# Fitting a nanobody to a Leptospirillum BFN domain

A protein surface made of strands, helices and loops poses a mixed chemical problem: a binder must cover greasy side chains while compensating polar groups for the water they lose. Here the surface belongs to a BFN domain-containing protein from Leptospirillum, and the binder is a nanobody.

Target sequence: MLEFEVREIIFDGMTKSYILILQDLEKEHTLPIWIGPFEAQSISMGRANQPPERPQTHDLFNALLEHLDVKVLSVVISRVEEGTFYAALHLLSKDSEFSIDARPSDAIAVALRAKAPIFVKEEVLDQMPDAPDFRQLLDHPEESDSPES

Starting nanobody: EVQLVESGGGLVQPGGSLRLSCAASGRTDGFYFLGWYRQAPGKGRELVAGIRGDGGRTGYADSVKGRFTISRDNAKNTLYLQMNSLRPEDTAVYYCAFLKPFLSSYGGSYYAYWGQGTLVTVSS

Co-folded model of the target and the binder:
Amino acid sequence: MLEFEVREIIFDGMTKSYILILQDLEKEHTLPIWIGPFEAQSISMGRANQPPERPQTHDLFNALLEHLDVKVLSVVISRVEEGTFYAALHLLSKDSEFSIDARPSDAIAVALRAKAPIFVKEEVLDQMPDAPDFRQLLDHPEESDSPES
Amino acid sequence: EVQLVESGGGLVQPGGSLRLSCAASGRTDGFYFLGWYRQAPGKGRELVAGIRGDGGRTGYADSVKGRFTISRDNAKNTLYLQMNSLRPEDTAVYYCAFLKPFLSSYGGSYYAYWGQGTLVTVSS
């Protein structure tokens, strides 16, 4: 597995959706994931470590985990099937480790708030080694890398 | 439902030129990115040149800047790569790719459509 970070979130006017740009720590791989505006806003807030005036869905979810003494260990983007990315949210309860299937956007939003690492399995990268490297196309991003406030 | 067919590869001497074509059949609207990749023997596939689906921005690998030009003919649903001043290190199988994003109930995703590749050999 390789560790990744959220590099940026950009708006795609063609699809009217947002692109979550993940990059590994050595900057050898770039993985774009198209997400909705609410997911983009939540990830942007978690990335900035700026809590909203009132907790939103992912803030509430993390608060519940903390109350129950459940630790977020990591997020793993574990497979891709027919262009859809699947993630596992790895958790530690006092008695056991377990994982929950999650959308990459939700798992990442939770991980950012918990300051947990994000990983991508190499078999996902191998199945997507043909994915375009958008680096040159991203050197001039849109004015904002977050959804409107 | 989109099929891509590359053509225009072949054997060429150093300093020569080739024009690669990627003919698309089916619906070509809704693509975010169209590009050319190459894979040399024993190496991974690398991006050579790309153009955004809206026709605005283009990008090139540093190794090909000033020598290669990507272009698109929307009327013919065809993506081109004009390769000039070819060098032996440009020898590779060249692939075109079209990337169509979508949102699903499982989160973000996209389809990548690839052609079968066309071989370019640059040698004396």
């Amino acid at each position: 597995m390789l560790e990744f970070e959220v590099r940026e979130i950009i708006f795609d006017g063609m699809t009217k959706s947002y692109i979550l740009i993940l990059q590994d720590l050595e900057k050898e791989h770039t993985l774009p994931i198209w997400i909705g505006p609410f997911e983009a806003q939540s990830i942007s807030m978690g990335r900035a470590n700026q809590p909203p005036e009132r907790p939103q869905t992912h803030d509430l979810f993390n608060a519940l985990l903390e109350h129950l003494d459940v630790k977020v260990l990591s997020v793993v983007i574990s497979r891709v099937e027919e262009g859809t990315f699947y993630a596992a949210l790895h958790l530690l309860s006092k008695d056991s480790e377990f994982s929950i299937d999650a959308r990459p956007s939700d798992a990442i939003a939770v991980a950012l708030r918990a300051k947990a690492p994000i990983f991508v399995k190499e078999e996902v990268l191998d199945q997507m080694p043909d994915a375009p490297d958008f680096r040159q196309l991203l050197d001039h991003p849109e004015e904002s890398d977050s959804p409107e406030s | 439902e989109v099929q891509l067919v590359e053509s225009g590869g072949g054997l060429v001497q150093p300093g020569g030129s080739l024009r690669l074509s990627c003919a698309a059949s089916g619906r070509t609207d809704g693509f975010y990115f169209l590009g050319w990749y190459r894979q040399a023997p024993g190496k991974g596939r690398e991006l050579v040149a790309g153009i955004r689906g809206d026709g605005g921005r283009t990008g090139y690998a540093d190794s090909v800047k000033g020598r290669f030009t990507i272009s698109r003919d929307n009327a013919k649903n065809t993506l081109y790569l004009q390769m000039n001043s070819l060098r032996p290190e440009d020898t590779a199988v060249y692939y075109c790719a079209f990337l169509k994003p979508f949102l699903s109930s499982y989160g973000g995703s996209y389809y990548a459509y690839w052609g079968q590749g066309t071989l370019v050999t640059v040698s004396s």

All structures and outcomes here are computed predictions, and no binding has been measured. Numbering is sequential along each chain, with no antibody scheme applied. Mutations are always in the binder, and "the parent" is the best design so far.

## CDR1 and CDR3

Q: Y32Q/L103H changes CDR1 and CDR3 of the starting design, whose placement is too uncertain to assign contacts. Is it predicted to bind less or more avidly?

A: Less avidly. Its placement is also uncertain, so contacts offer no explanation.

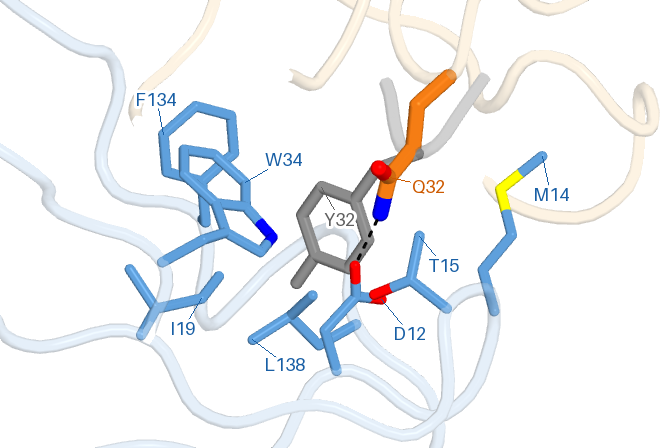
Y32Q near target D12, M14 and W34, with the old side chain gray, the new one orange and target residues blue. Throughout, dashed lines are the polar contacts of just the one model drawn; the text follows the consensus of the predictions, so the two can differ.

Q: S109A removes a hydroxyl from CDR3, where the serine's partners are unknown. How does it affect predicted recognition?

A: Recognition improves, and this becomes the parent. The binder now settles in place, with A109 lying against target G83, F85 and M128 and pairing its backbone with G83. This largely nonpolar spot probably suits a methyl group better than a hydroxyl.

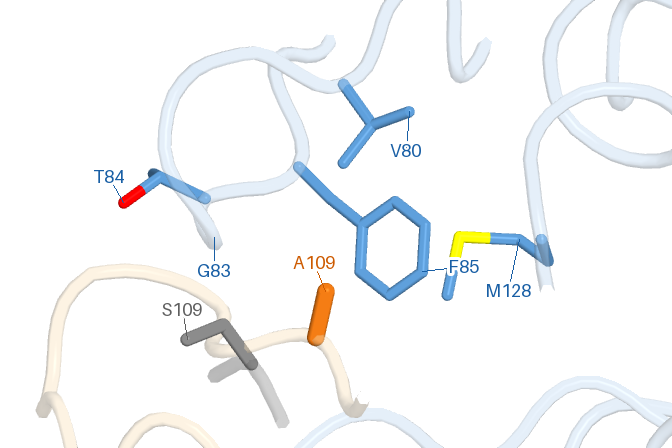
S109A beside target G83, F85 and M128.

## CDR2 and its neighbouring loops

Q: G50M/G59Y replaces CDR2 glycines that only graze target L137 and, for G59, Q136. Does it weaken or strengthen the modelled association?

A: It strengthens it, and both mutations carry forward. M50 meets target P132 and L137, while Y59 covers those plus D133 and Q136. The side chains plausibly fill empty space, though their separate contributions are unknown. Binder F31 also gains contacts, while R52 loses its salt bridge to target D12.

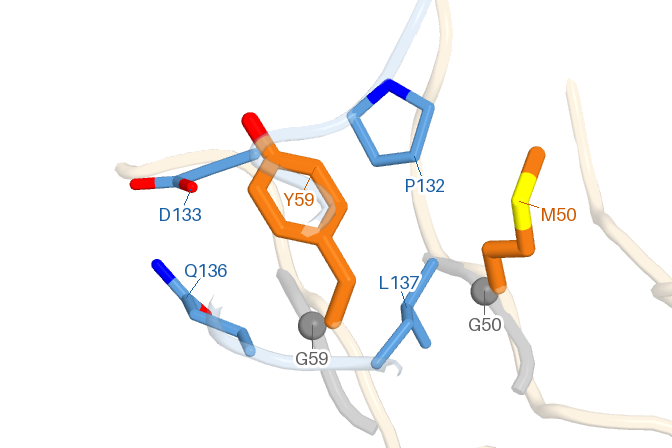
G50M/G59Y near target P132, D133, Q136 and L137, with the old binder laid onto the new pose.

Q: G108D/Y110F alters CDR3. G108 pairs backbones with target W34; Y110 touches target P32, W34, P129 and A131 and hydrogen-bonds to the P129 and D130 backbone. Is this design predicted to outperform the parent?

A: No, it falls far short. The binder shifts, placing D108 against target I33, I35 and P104, and F110 lacks the tyrosine's bonds. Burying a charge and losing the hydroxyl may both cost, despite new hydrogen bonds.

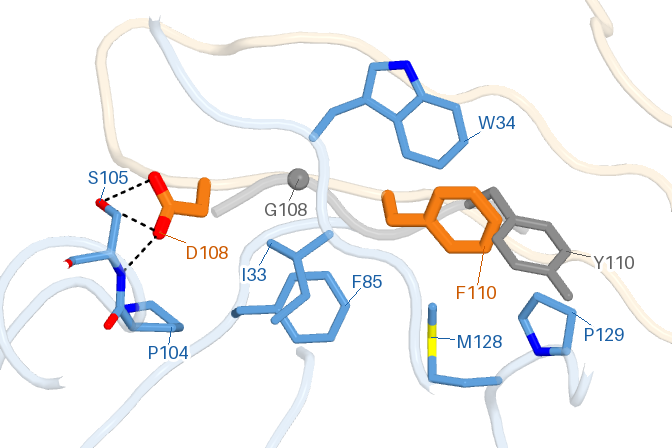
G108D/Y110F among target I33, W34, F85 and P104.

Q: F31H/Y59Q replaces CDR1's F31, which touches target D12, M14 and T15, and Y59, which covers target P132, D133, Q136 and L137. Is predicted binding diminished?

A: No, it is about the same, and the parent stays. Both positions keep their partners, and H31 and Q59 add hydrogen bonds to target D12 and the D133 backbone, respectively. Position 59 apparently need not be aromatic.

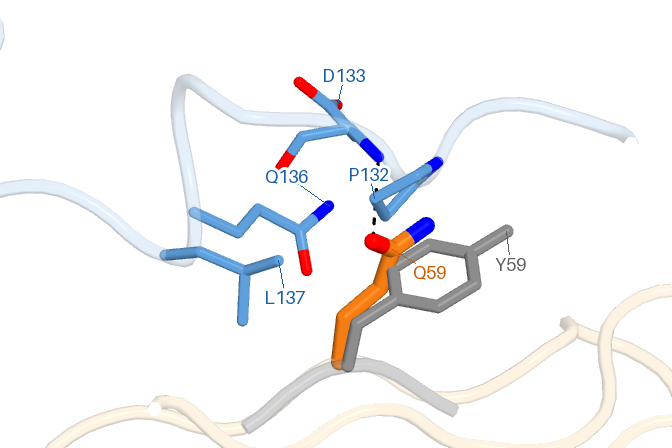
Y59Q beside target P132, D133, Q136 and L137.

Q: M50G/A109T removes the side chain on target P132 and L137 and enlarges the one on G83, F85 and M128. Does it affect computed binding?

A: It seems to: binding weakens greatly. G50 has no lasting contact, and T109 gains target V80 and T84 but leaves M128. Lost methionine packing, an awkward branched side chain, or both could be responsible.

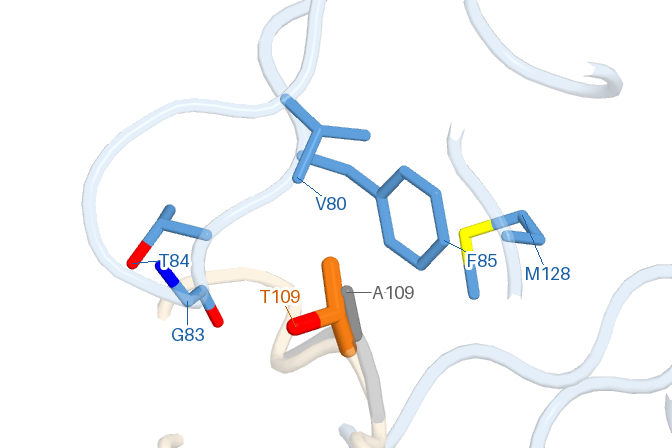
A109T near target V80, G83, T84 and F85.

Q: Y59F/Y110T changes the tyrosine on target P132, D133, Q136 and L137 and the one spanning P32, W34 and the P129 loop. Is it expected to bind less or more avidly?

A: Less avidly. F59 keeps its partners, whereas T110 touches target W34 and M128 but loses the bonds to P129 and D130. That suggests position 110 is responsible, without isolating it.

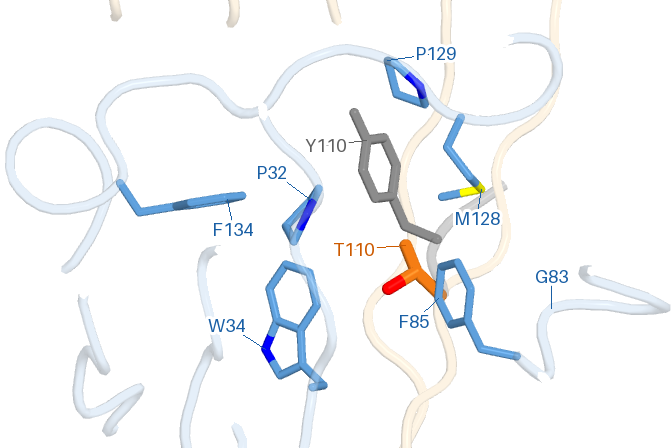
Y110T among target P32, W34, M128 and P129.

## CDR3 along the target's strands

Q: Y59K/G108D puts charges at CDR2's contact with the target's P132 to L137 stretch and at the glycine bonded to target W34. What happens to predicted recognition?

A: It suffers badly, and no reliable binding arrangement emerges. G108D has now appeared in two large setbacks, suggesting that aspartate fits poorly, although lysine may contribute.

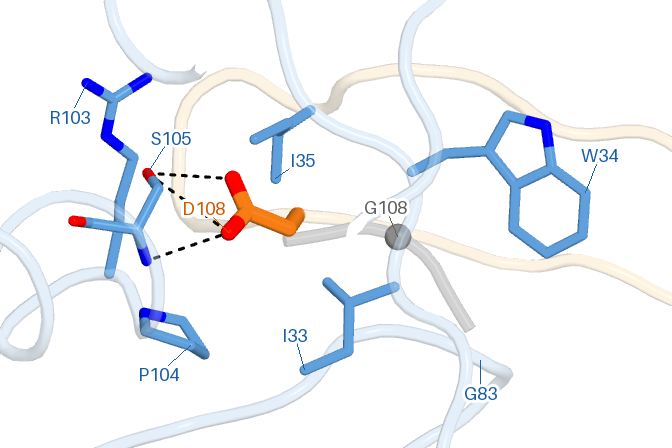
G108D near target I33, W34, I35 and P104.

Q: G107L/G108M replaces glycines whose backbones bond to target F85 and W34, respectively. Does it weaken or strengthen the predicted association?

A: It weakens it sharply, leaving the binder's position unresolved. Backbone pairing requires a close approach, which bulky side chains probably obstruct. Glycine also permits bends that other residues resist.

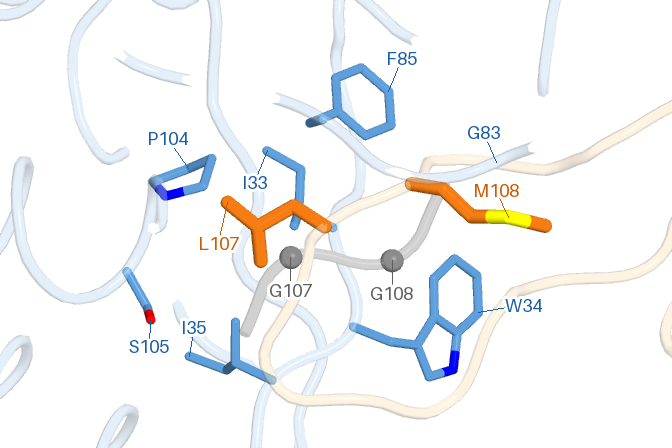
G107L/G108M near target W34, I35 and F85.

Q: S105T/A109P changes binder S105, which brushes target R103 and S105, and A109, which pairs backbones with target G83. Does it outperform the parent in the prediction?

A: No, it does far worse and cannot be placed reliably. Proline lacks an amide hydrogen and restricts the backbone, so it may disrupt that pairing. The threonine's share is unknown.

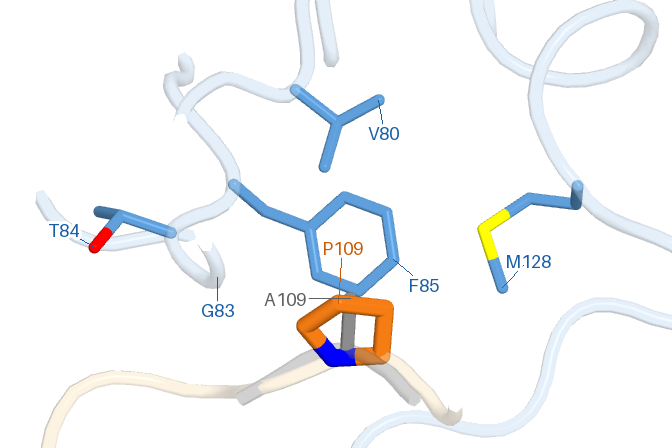
A109P beside target G83, F85 and M128.

Q: L103Q/S104T changes a leucine resting on target T15 and W34 and a serine skimming W34 and I35. Is modelled binding diminished?

A: Yes. Q103 instead hydrogen-bonds to target T84, T104 meets target S17 and W34, and binder F31 loses contacts. The new bond may not repay the loss of leucine against the tryptophan ring.

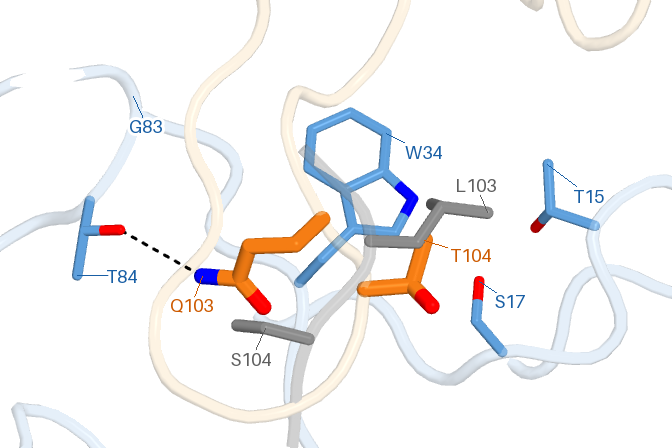
L103Q/S104T among target T15, S17, W34 and T84.

Q: A109S restores the serine where alanine touches target G83, F85 and M128. Does it affect predicted binding?

A: It seems to: binding weakens. S109 keeps those neighbours and adds a hydrogen bond to the G83 backbone, but binder Y110 loses its bond to target D130. Stripping water from the hydroxyl probably costs more than its new bond returns.

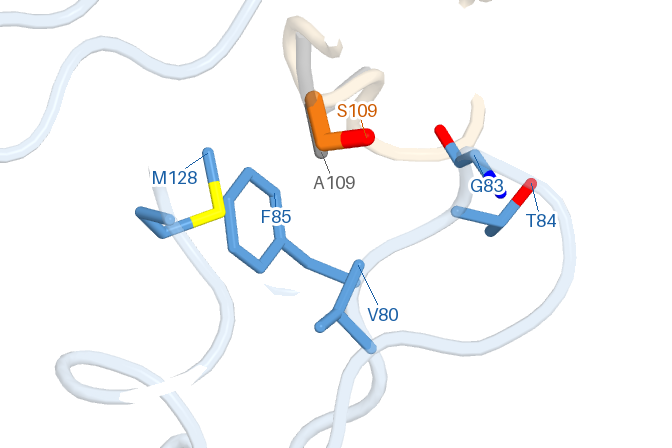
A109S beside target G83, F85 and M128.

## Around the CDR3 contact

Q: D54S/F102N changes a CDR2 aspartate grazing target M14 and a CDR3 phenylalanine lying on target G83. Is it predicted to bind less or more avidly?

A: More avidly, and it becomes the parent. S54 remains marginal, while N102 hydrogen-bonds to target T84 and the G83 backbone. Binder R52 also regains its salt bridge to target D12. An amide plausibly suits this polar edge, but either mutation could contribute.

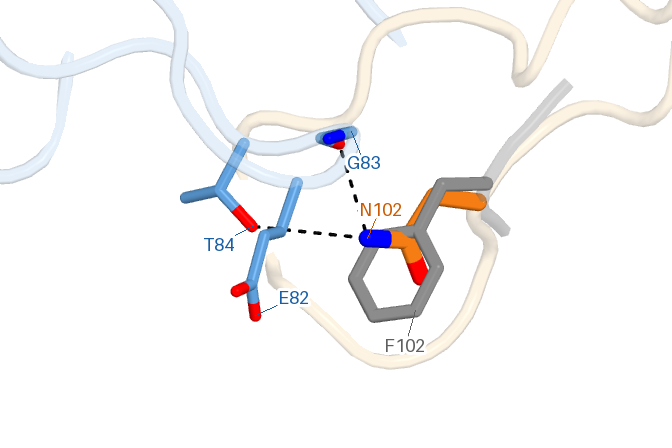
F102N beside target E82, G83 and T84.

Q: F33N/T58L changes CDR1's F33, nestled against target F134, L137 and L138, and CDR2's T58, just within reach of Q136 and L137. How does computed recognition respond?

A: It suffers. N33 scarcely reaches target F134 and L137, and L58 adds no packing. Uncovering this hydrophobic cluster is the likelier cause.

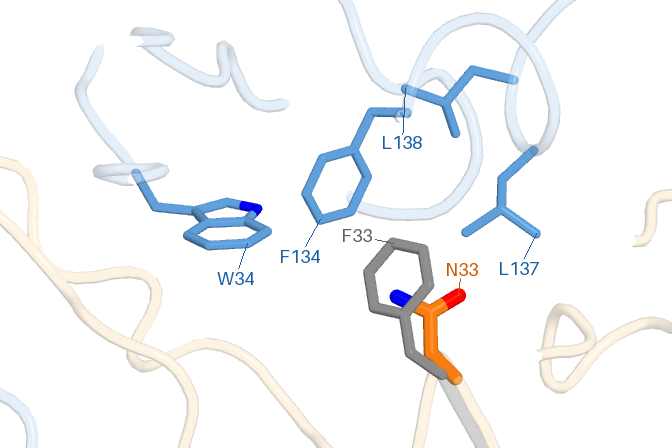
F33N near target F134, L137 and L138.

Q: R52Q/G108W replaces the CDR2 arginine paired with target D12 and the glycine bonded to target W34. Does it weaken or strengthen the expected association?

A: It weakens it greatly. Q52 touches target M14 but has no salt bridge. W108 keeps the backbone bond and meets target S17 and W34, yet binder G107 loses its own bond to W34. Lost charge pairing and a crowded loop are both plausible causes.

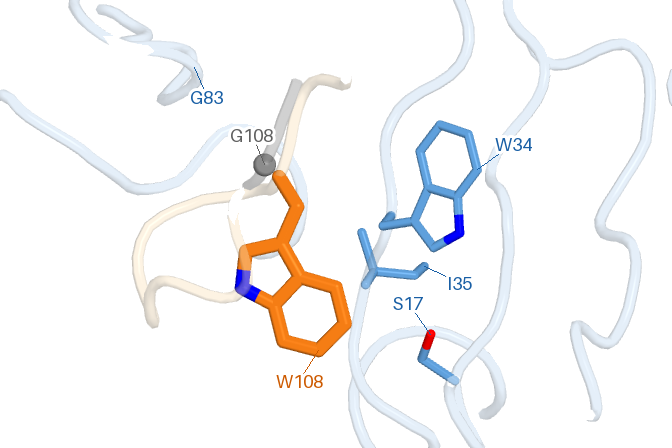
G108W near target S17, W34 and I35.

Q: R57Y/Y59H alters CDR2. R57 touches target L137 and D139 and bonds to the Q136 backbone; Y59 covers target P132, D133, Q136 and L137. Is this design predicted to outperform the parent?

A: No, it underperforms. Y57 retains only target L137, and H59 only P132. Thinner coverage of this stretch probably explains the decline.

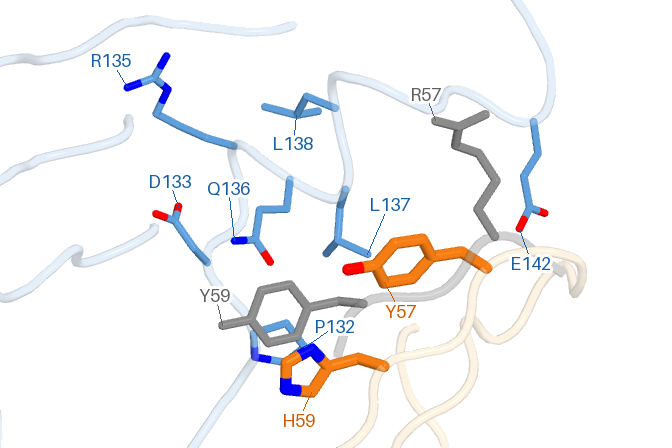
R57Y/Y59H along target P132, Q136 and L137.

Q: Y32S shortens a CDR1 side chain resting on target M14 and T15. Is predicted binding diminished?

A: No, it is essentially unchanged, and the parent is kept. S32 only brushes target T15, while binder Y110 gains target F134. The ring at position 32 appears dispensable in this parent.

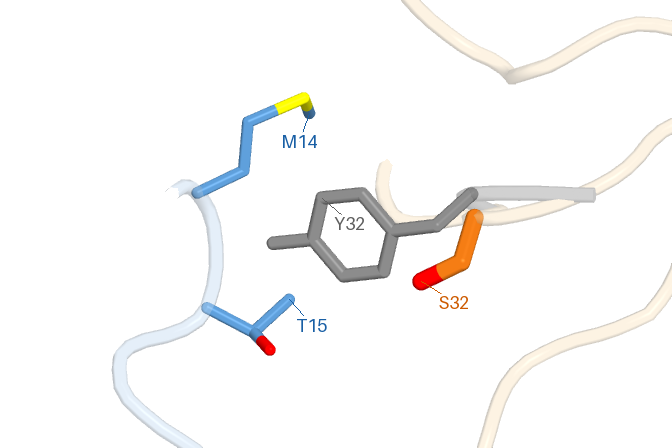
Y32S beside target M14 and T15.

Q: D29S/Y111T changes CDR1's D29, which has no lasting contact, and CDR3's Y111, which lies on target E82 and G83 and bonds to the E82 backbone. Does it affect modelled binding?

A: It seems to: binding improves, and both mutations are kept. S29 makes no steady contact, T111 only grazes target G83, and binder Y110 gains target F134. These contacts do not readily explain the improvement.

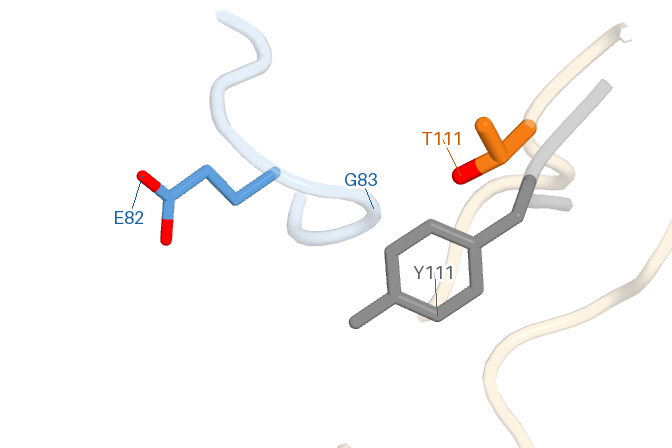
Y111T beside target E82 and G83.

## The whole interface

The best design carries D29S/G50M/D54S/G59Y/F102N/S109A/Y111T. It is predicted to bind far better than the starting nanobody, with a confidently modelled interface.

Final sequence: EVQLVESGGGLVQPGGSLRLSCAASGRTSGFYFLGWYRQAPGKGRELVAMIRGSGGRTYYADSVKGRFTISRDNAKNTLYLQMNSLRPEDTAVYYCAFLKPNLSSYGGAYTAYWGQGTLVTVSS

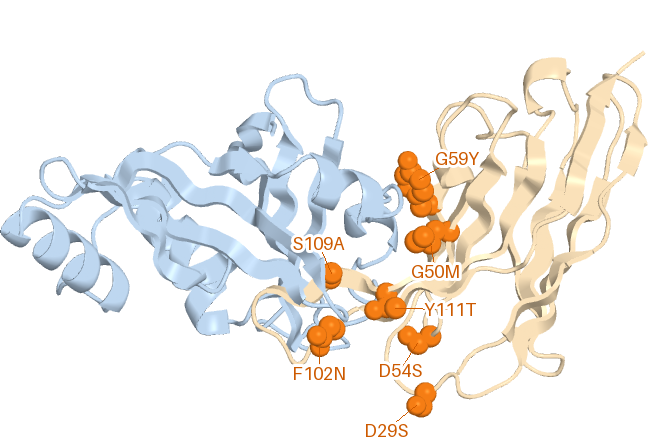
The final complex, with the target pale blue, the binder pale orange and side chains that differ from the start as orange spheres.

## What the target wants

The predictions favor a CDR3 whose backbone lies close against target W34, G83 and F85, with glycines at binder positions 107 and 108 and alanine at 109. Alanine's advantage over serine is the clearest lesson, because it appears in isolation in both directions. Nearby, the favored design has leucine at 103 on target W34, asparagine at 102 bonding to target G83 and T84, and tyrosine at 110 bonding to the backbone of target P129 and D130.

Along the target's P132 to D139 stretch, the predictions favor hydrophobic side chains at binder positions 33 and 50, and one with broad reach, such as tyrosine or glutamine, at 59. Binder R52 and R57 supply positive charges for target D12 and D139. These preferences rest on paired mutations and are less certain.

They disfavor bulk or charge in the glycine pair, serine and probably threonine or proline at 109, and shorter side chains at 33, 50 or 110. An extra hydrogen bond alone is no assurance of better predicted binding.